Client: The target is thioredoxin H2-2 from Mesangiospermae: MMVINFTASWCGPCRTIEPAIKVLAAKFTDVIFVKIDVDELMSVSEEWKVQTMPTFVLVKKGMEVDKVVGAKKDELQRKIERQRF

The starting nanobody, numbered sequentially like the target, is: QVQLVESGGGSVQAGGSLRLSCAASGRPLSTYWTAWFRQAPGKERENVAVILPGGGSTYYAESVKGRFTISRDNAKNTVYLQMNSLKPEDTAVYYCAAYLLVPRDKPNPEDNFYWGQGTQVTVSS

Folding the sequences together gives this model.
Amino acid sequence: MMVINFTASWCGPCRTIEPAIKVLAAKFTDVIFVKIDVDELMSVSEEWKVQTMPTFVLVKKGMEVDKVVGAKKDELQRKIERQRF
Amino acid sequence: QVQLVESGGGSVQAGGSLRLSCAASGRPLSTYWTAWFRQAPGKERENVAVILPGGGSTYYAESVKGRFTISRDNAKNTVYLQMNSLKPEDTAVYYCAAYLLVPRDKPNPEDNFYWGQGTQVTVSS
Repeated sequence: MMVINFTASWCGPCRTIEPAIKVLAAKFTDVIFVKIDVDELMSVSEEWKVQTMPTFVLVKKGMEVDKVVGAKKDELQRKIERQRF
Repeated sequence: QVQLVESGGGSVQAGGSLRLSCAASGRPLSTYWTAWFRQAPGKERENVAVILPGGGSTYYAESVKGRFTISRDNAKNTVYLQMNSLKPEDTAVYYCAAYLLVPRDKPNPEDNFYWGQGTQVTVSS
């Protein structure tokens, strides 16, 4: 499973949630956390309709299985727990 | 459309190293997300490393970070997994995969996820 973090260098909430993302990565050691900077991969960000940052997309076998819009660490953890199996 | 063939598996003692190869035919791997997965007996297949299309940014599961390195050679159309400081817990069948990411709201009836046949890695203590 992957968790894709759509972020930007100018995004304050993205930086604020980074410590929590590190904790989740250490907790779910079988999950890959990918960070995509929307200014560097703009075509991908538009295809995924990312308008709010951060946005987290949970991916299994190349497909989105869930999404978290905003810096909602508790919601992100709950959705990871549900999808990682 | 894309065929993937893994090689380089084998038996090694704990602390040792192995390099896995994934040779692709059909289409350039540089246009795909490419990943290594592993599956231990009785467990679900887990993703351990991914390399992104284009610029080739790499990401790792925490369980292998600092020990495993994924890389891509575009001229050979091949992706590698360098595995160092191997542990018995790394024993598994390792699979190469290549895929396109698909958002949920886009209908896509076709499978855009390709697997190799797998290569066994055994790490003895």

Consultant: All structures and binding effects here are model predictions, so experiments might show something different.

Client: The first variant is Leu101Val + Asp105Thr + Phe113Val, all in the binder's CDR3 loop. Leu101 rests against target Ile4, Trp48, Val59 and Gly62, Asp105 grazes target Lys49, and Phe113 meets target Lys61 and Gly62. Is it an improvement?

Consultant: No, it's predicted to be a large step backward, with no reliable bound arrangement. Two hydrophobic side chains shrink, possibly leaving gaps, but no single edit can be blamed.

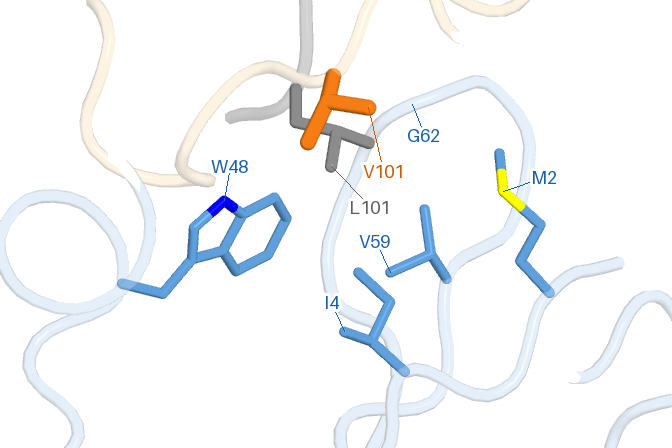
Leu101Val near target Ile4, Trp48 and Val59, with the old side chain gray, the new one orange and target residues blue. Each close-up shows one of several predicted models, with close polar atoms joined by dashes; the text counts only contacts that most of the models share.

Client: Tell me whether Tyr99Phe + Pro103Gly in CDR3 affects binding. Tyr99 touches target Met2 and Gly62, and Pro103 lies against target Trp48.

Consultant: It doesn't appear to in the predictions, so the starting design stays. Phe99 keeps both contacts, suggesting the hydroxyl is dispensable. Gly103 only skims target Glu47, Trp48 and Glu64, and binder Arg104 loses its backbone hydrogen bond to that glutamate.

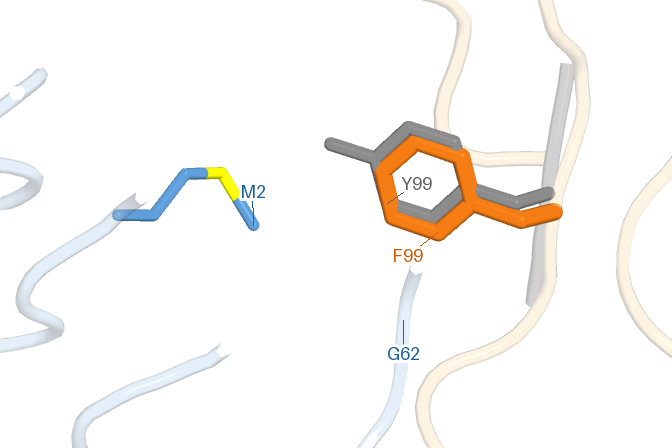
Tyr99Phe beside target Met2 and Gly62.

Client: Might Tyr59Phe + Tyr99Phe be expected to bind more poorly? Tyr59, in CDR2, touches target Val34 and hydrogen-bonds to the target backbone at Lys35, while Tyr99 meets target Met2 and Gly62.

Consultant: No, it's expected to bind better, and becomes the best design so far. Phe59 gives up the hydrogen bond but lies against both target Val34 and Lys35, and Phe99 keeps its contacts. These largely nonpolar strand surfaces may prefer rings without hydroxyls, though neither edit appears alone.

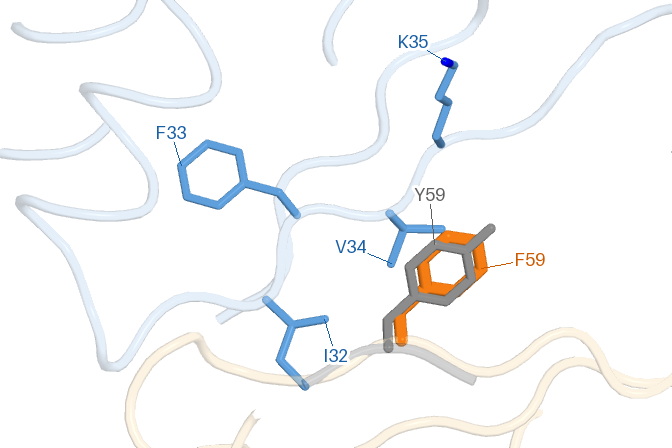
Tyr59Phe beside target Ile32, Phe33, Val34 and Lys35.

Client: How does binding shift, if at all, when Leu101Tyr is added? The leucine sits among target Ile4, Trp48, Val59 and Gly62.

Consultant: Predicted binding shifts downward. Tyr101 keeps target Trp48 and Val59 and gains a hydrogen bond to target Glu64, but loses Ile4 and Gly62. The longer ring probably fits this hydrophobic patch less well, and the new bond doesn't compensate.

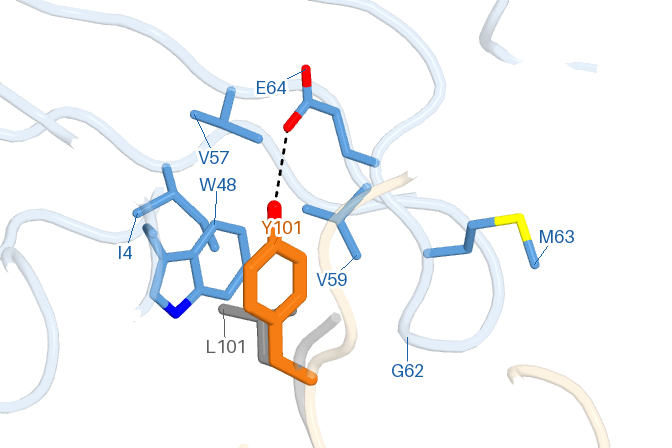
Leu101Tyr among target Ile4, Trp48, Val59 and Glu64.

Client: Phe99 contacts target Met2 and Gly62. Claim: Phe99Lys is predicted to bind better than the best design so far. Agree or disagree?

Consultant: Disagree; it's predicted to bind far worse, and no convincing complex emerges. Tyrosine and phenylalanine both offer the target's methionine a ring, whereas lysine likely loses that packing and brings a charge to a nonpolar spot.

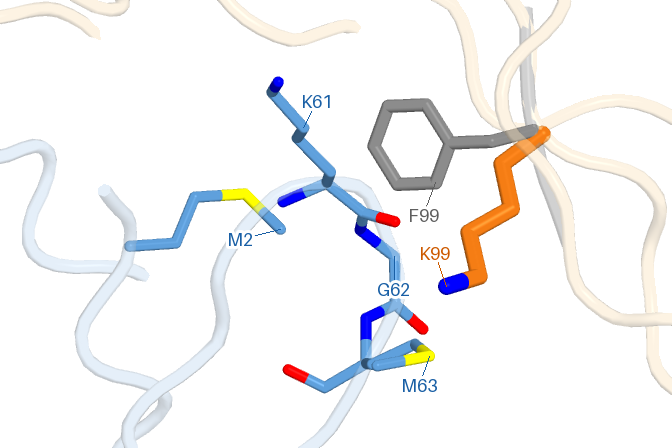
Phe99Lys, overlaid on the earlier design's pose, near target Met2 and Gly62.

Client: True or false: Phe59Leu + Leu100Tyr + Leu101Ile would cost some predicted binding. Phe59 covers target Val34 and Lys35, Leu100 in CDR3 brushes target Gly62, and Leu101 occupies the patch by target Ile4 and Trp48.

Consultant: True, much of the predicted binding is lost, and the binder's placement becomes uncertain. Isoleucine matches leucine's size but branches nearer the backbone, which might spoil the fit. Losing the ring at 59 or adding one at 100 could also be responsible.

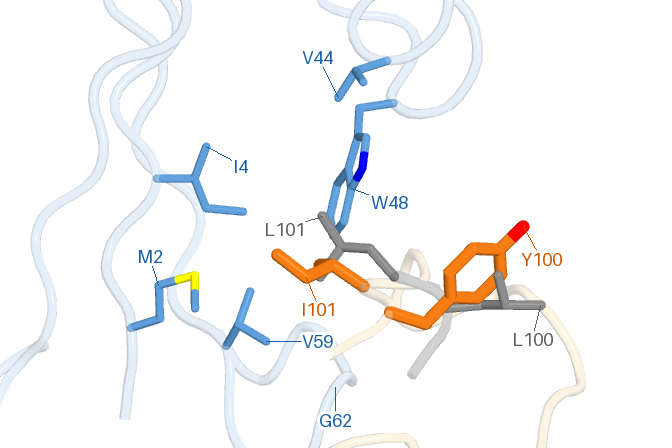
Leu101Ile and Leu100Tyr near target Ile4, Trp48, Val59 and Gly62.

Client: Val102, in CDR3, forms backbone-to-backbone hydrogen bonds with target Gly62 and Glu64. Does Val102Phe improve on the best design so far?

Consultant: No, it's a step backward in the predictions. Only the bond to target Gly62 survives, and binder Leu101 loses target Ile4. The bulkier ring probably displaces the loop, showing how a side chain can matter even where the backbone makes the contacts.

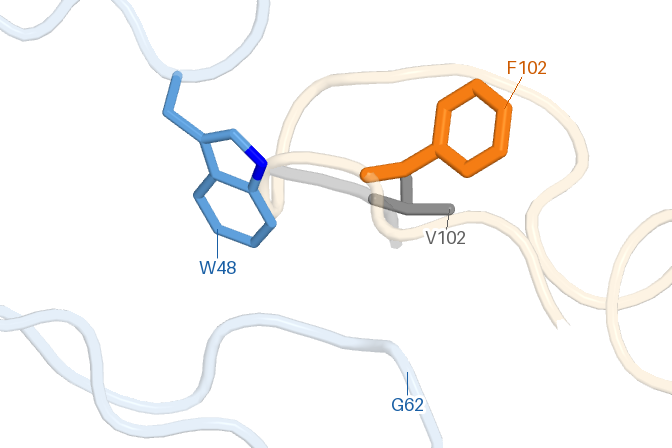
Val102Phe near target Trp48 and Gly62.

Client: Tell me whether Phe59Asp + Leu101Met affects binding. Phe59 lies on target Val34 and Lys35, and Leu101 on target Ile4, Trp48, Val59 and Gly62.

Consultant: It seems to: predicted binding weakens greatly, leaving no dependable pose. Aspartate puts a charge against a valine, and flexible methionine may fill the patch less snugly. Their effects can't be separated.

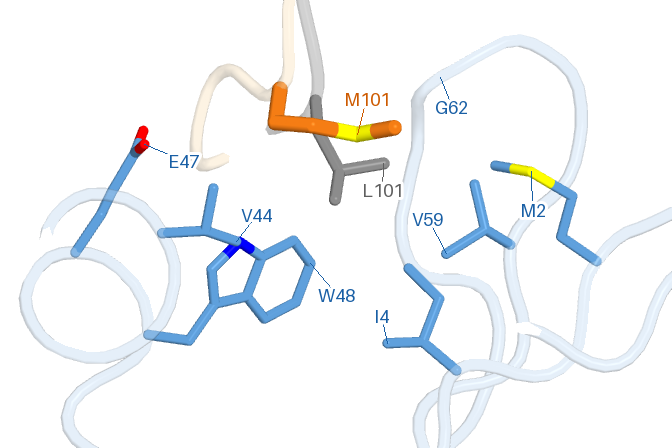
Leu101Met, overlaid on the earlier design's pose, near target Ile4, Trp48 and Val59.

Client: Might Leu101Phe be expected to bind more poorly? It replaces the same leucine, next to target Ile4, Trp48, Val59 and Gly62.

Consultant: Yes, poorer binding is expected. Phe101 keeps all those neighbors and adds target Met2, but binder Val102 loses its backbone bond to target Glu64. The ring may fit only by nudging the loop, so touching more residues needn't help.

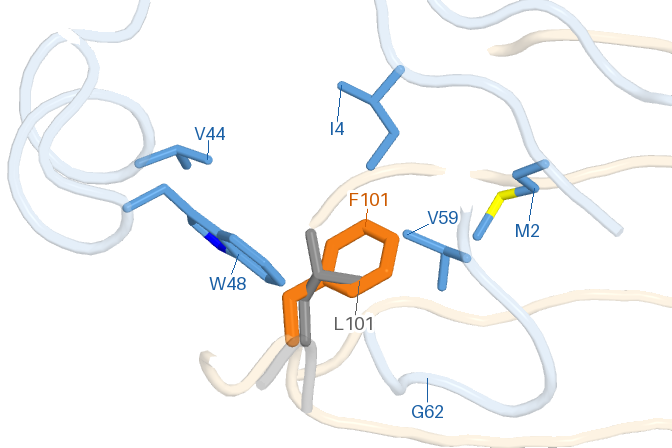
Leu101Phe among target Met2, Ile4, Trp48 and Val59.

Client: Could you tell me how binding shifts with Pro103Ile? The proline leans on target Trp48.

Consultant: It shifts sharply downward in the predictions, with no trustworthy complex. The contacts don't explain why. Since glycine is tolerated alongside Tyr99Phe, proline's rigidity seems inessential; perhaps isoleucine's branching near the backbone crowds this spot.

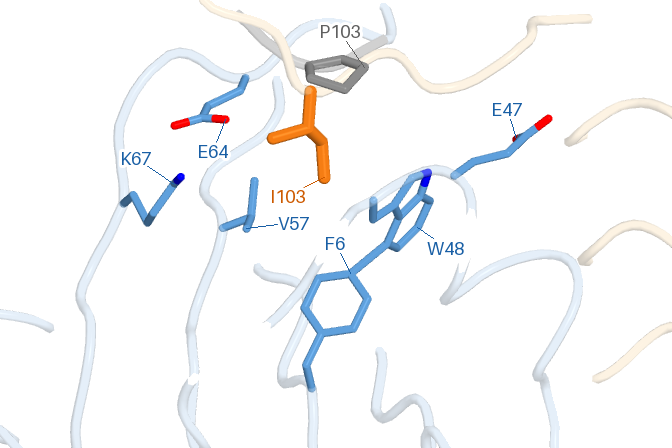
Pro103Ile near target Glu47, Trp48 and Glu64.

Client: Claim: Pro103Arg, replacing that same proline against target Trp48, beats the best design so far. Agree or disagree?

Consultant: Agree, it's predicted to bind better, and we carry it forward. Arg103 touches target Glu47 and Trp48 and hydrogen-bonds to Glu47's backbone, while binder framework residue Glu62 gains contact with target Ala25. Arginine's slender stem can probably lie along the tryptophan while its tip donates the bond, outweighing the like charge of nearby target Lys49.

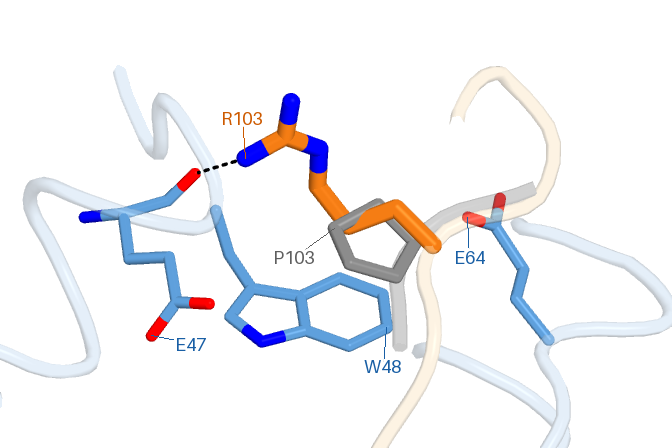
Pro103Arg beside target Glu47, Trp48 and Glu64.

Client: True or false: Leu100Phe + Asn112His + Phe113Met, all in CDR3, would cost some predicted binding. Leu100 grazes target Gly62, Asn112 skims target Lys61, Gly62 and Met63, and Phe113 rests on that lysine.

Consultant: False; it gains predicted binding and becomes the best design so far. His112 hydrogen-bonds to the target backbone at Lys61 and sits against Gly62 and Met63. Met113 stays on the lysine, now joined by binder framework residue Trp115, while Phe100 remains peripheral. A closer fit around this target loop plausibly helps, but the credit belongs to the set.

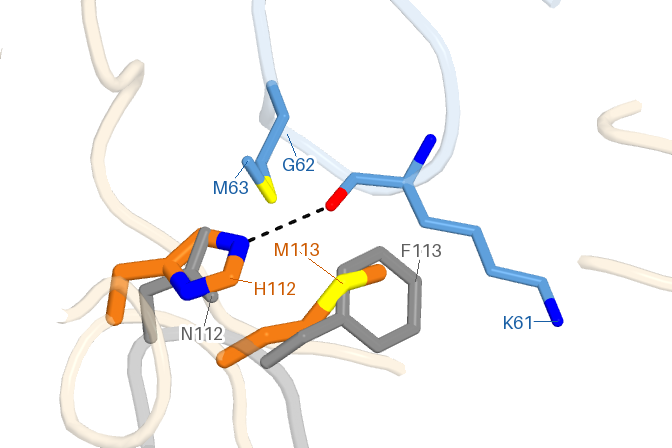
Asn112His and Phe113Met beside target Lys61, Gly62 and Met63.

Client: Is Leu52Tyr + Phe100Thr + Leu101Lys an improvement? Leu52, in CDR2, brushes target Val34, Ile36 and Leu41, Phe100 grazes target Gly62, and Leu101 now contacts target Ile4, Trp48 and Gly62.

Consultant: No, it's a large predicted step backward, and the binder sits differently. Tyr52 hydrogen-bonds to the target backbone at Glu40, Thr100 makes no lasting contact, and Lys101 only skims target Glu47. A charge in the hydrophobic patch is a plausible cause, though the other edits may contribute.

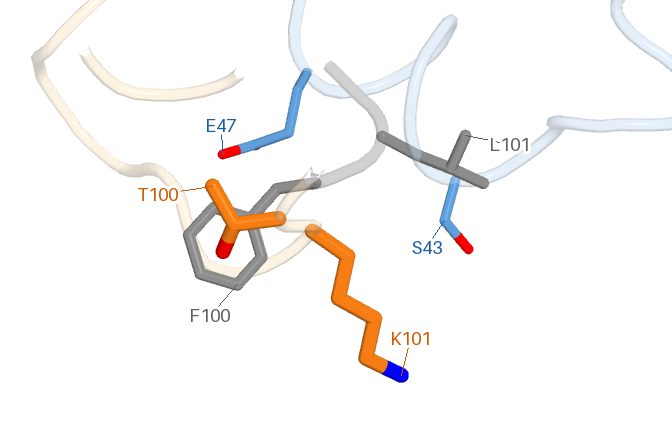
Leu101Lys and Phe100Thr near target Ser43 and Glu47, with the old binder overlaid on the new pose.

Client: Tell me whether Leu101His alone affects binding, given the leucine's contacts with target Ile4, Trp48 and Gly62.

Consultant: It seems to: predicted binding weakens drastically, and no credible pose is found. Like tyrosine and phenylalanine, histidine offers a flat ring where leucine's shape appears preferred, and burying its polar nitrogens probably adds a penalty.

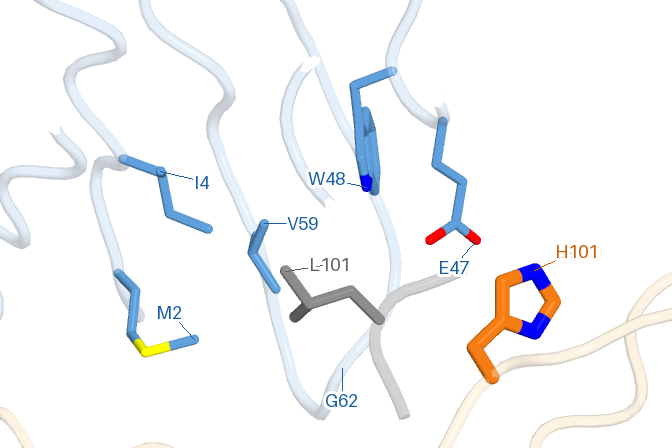
Leu101His, overlaid on the earlier design's pose, near target Ile4, Trp48 and Gly62.

Client: Might Arg103Tyr + Pro109Leu + Met113Arg be expected to bind more poorly? Arg103 lies on target Trp48 and bonds to the target backbone at Glu47, Pro109 in CDR3 has no stable target contact, and Met113 touches target Lys61.

Consultant: Yes, much poorer binding is expected, without a well-defined complex. Tyrosine may not reproduce arginine's bond, removing proline could loosen the loop, and Arg113 would face a positively charged lysine. Any of these could matter.

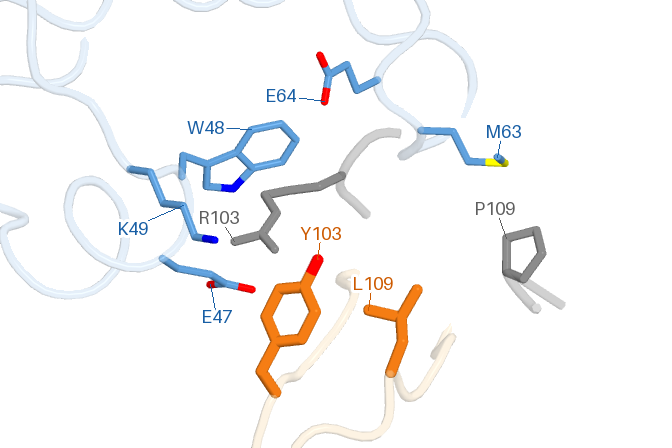
Arg103Tyr and Pro109Leu, overlaid on the earlier design's pose, with target Glu47, Trp48 and Lys49.

Client: How does binding shift with Phe100His + Arg103Lys + Arg104Phe in CDR3? Phe100 brushes target Gly62, Arg103 engages target Glu47 and Trp48, and Arg104 touches target Glu64, also bonding to it through its own backbone.

Consultant: Predicted binding shifts downward. His100 stays peripheral, Lys103 keeps target Trp48 but loses the bond to Glu47, and Phe104 touches target Glu64 without a hydrogen bond. Binder His112 also loses target Met63. The missing bonds probably matter, though no edit is isolated.

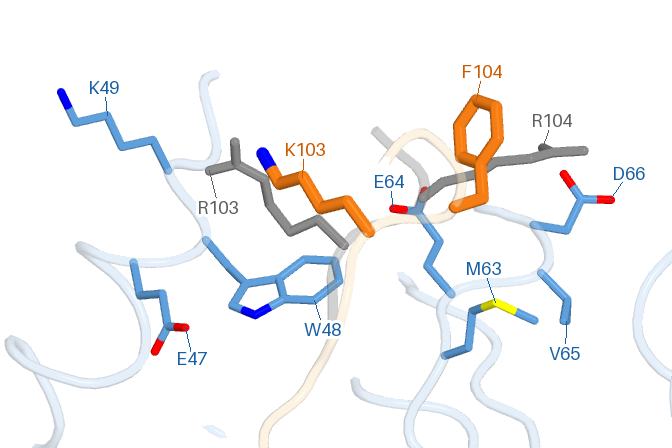
Arg103Lys and Arg104Phe near target Glu47, Trp48 and Glu64.

Client: Which design is best overall?

Consultant: The one carrying Tyr59Phe + Tyr99Phe + Leu100Phe + Pro103Arg + Asn112His + Phe113Met. It's predicted to bind far better than the start, with a confidently modelled interface: QVQLVESGGGSVQAGGSLRLSCAASGRPLSTYWTAWFRQAPGKERENVAVILPGGGSTFYAESVKGRFTISRDNAKNTVYLQMNSLKPEDTAVYYCAAFFLVRRDKPNPEDHMYWGQGTQVTVSS

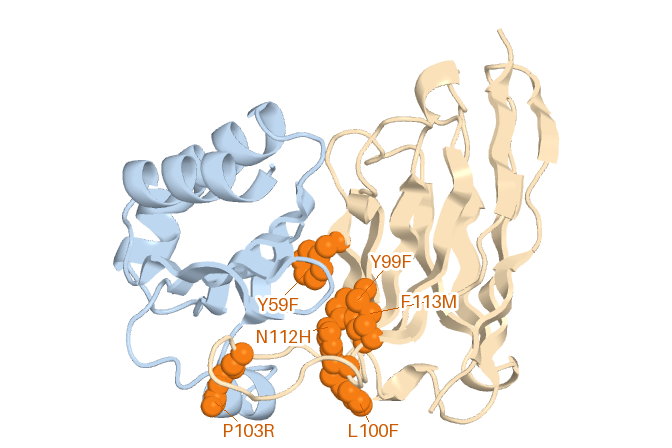
The final complex, with the target pale blue, the binder pale orange and side chains that differ from the start as orange spheres.

Client: What does this target want from a binder?

Consultant: The predictions favor nonpolar cover for its strands: binder Trp33, Val50, Phe59 and Phe99 over target Met2, Ile4, Ile32, Val34 and Ile36, with Leu101 against target Ile4 and Trp48. Every variant replacing that leucine fares worse, although only the aromatic replacements appear alone.

They also favor hydrogen bonds to the target's backbone: binder Val102 to Gly62 and Glu64, Arg103 to Glu47, His112 to Lys61, and binder framework residues Glu62 and Ser63 to Thr29. That suggests a compact side chain at 102, arginine at 103, and histidine at 112 together with Phe100 and Met113, while Arg104 stays against target Glu64.

They disfavor rings at 101 or 102, isoleucine at 103, lysine at 99, and probably any charge on the hydrophobic patches. Above all, they favor edits that preserve CDR3's backbone pairing with the target.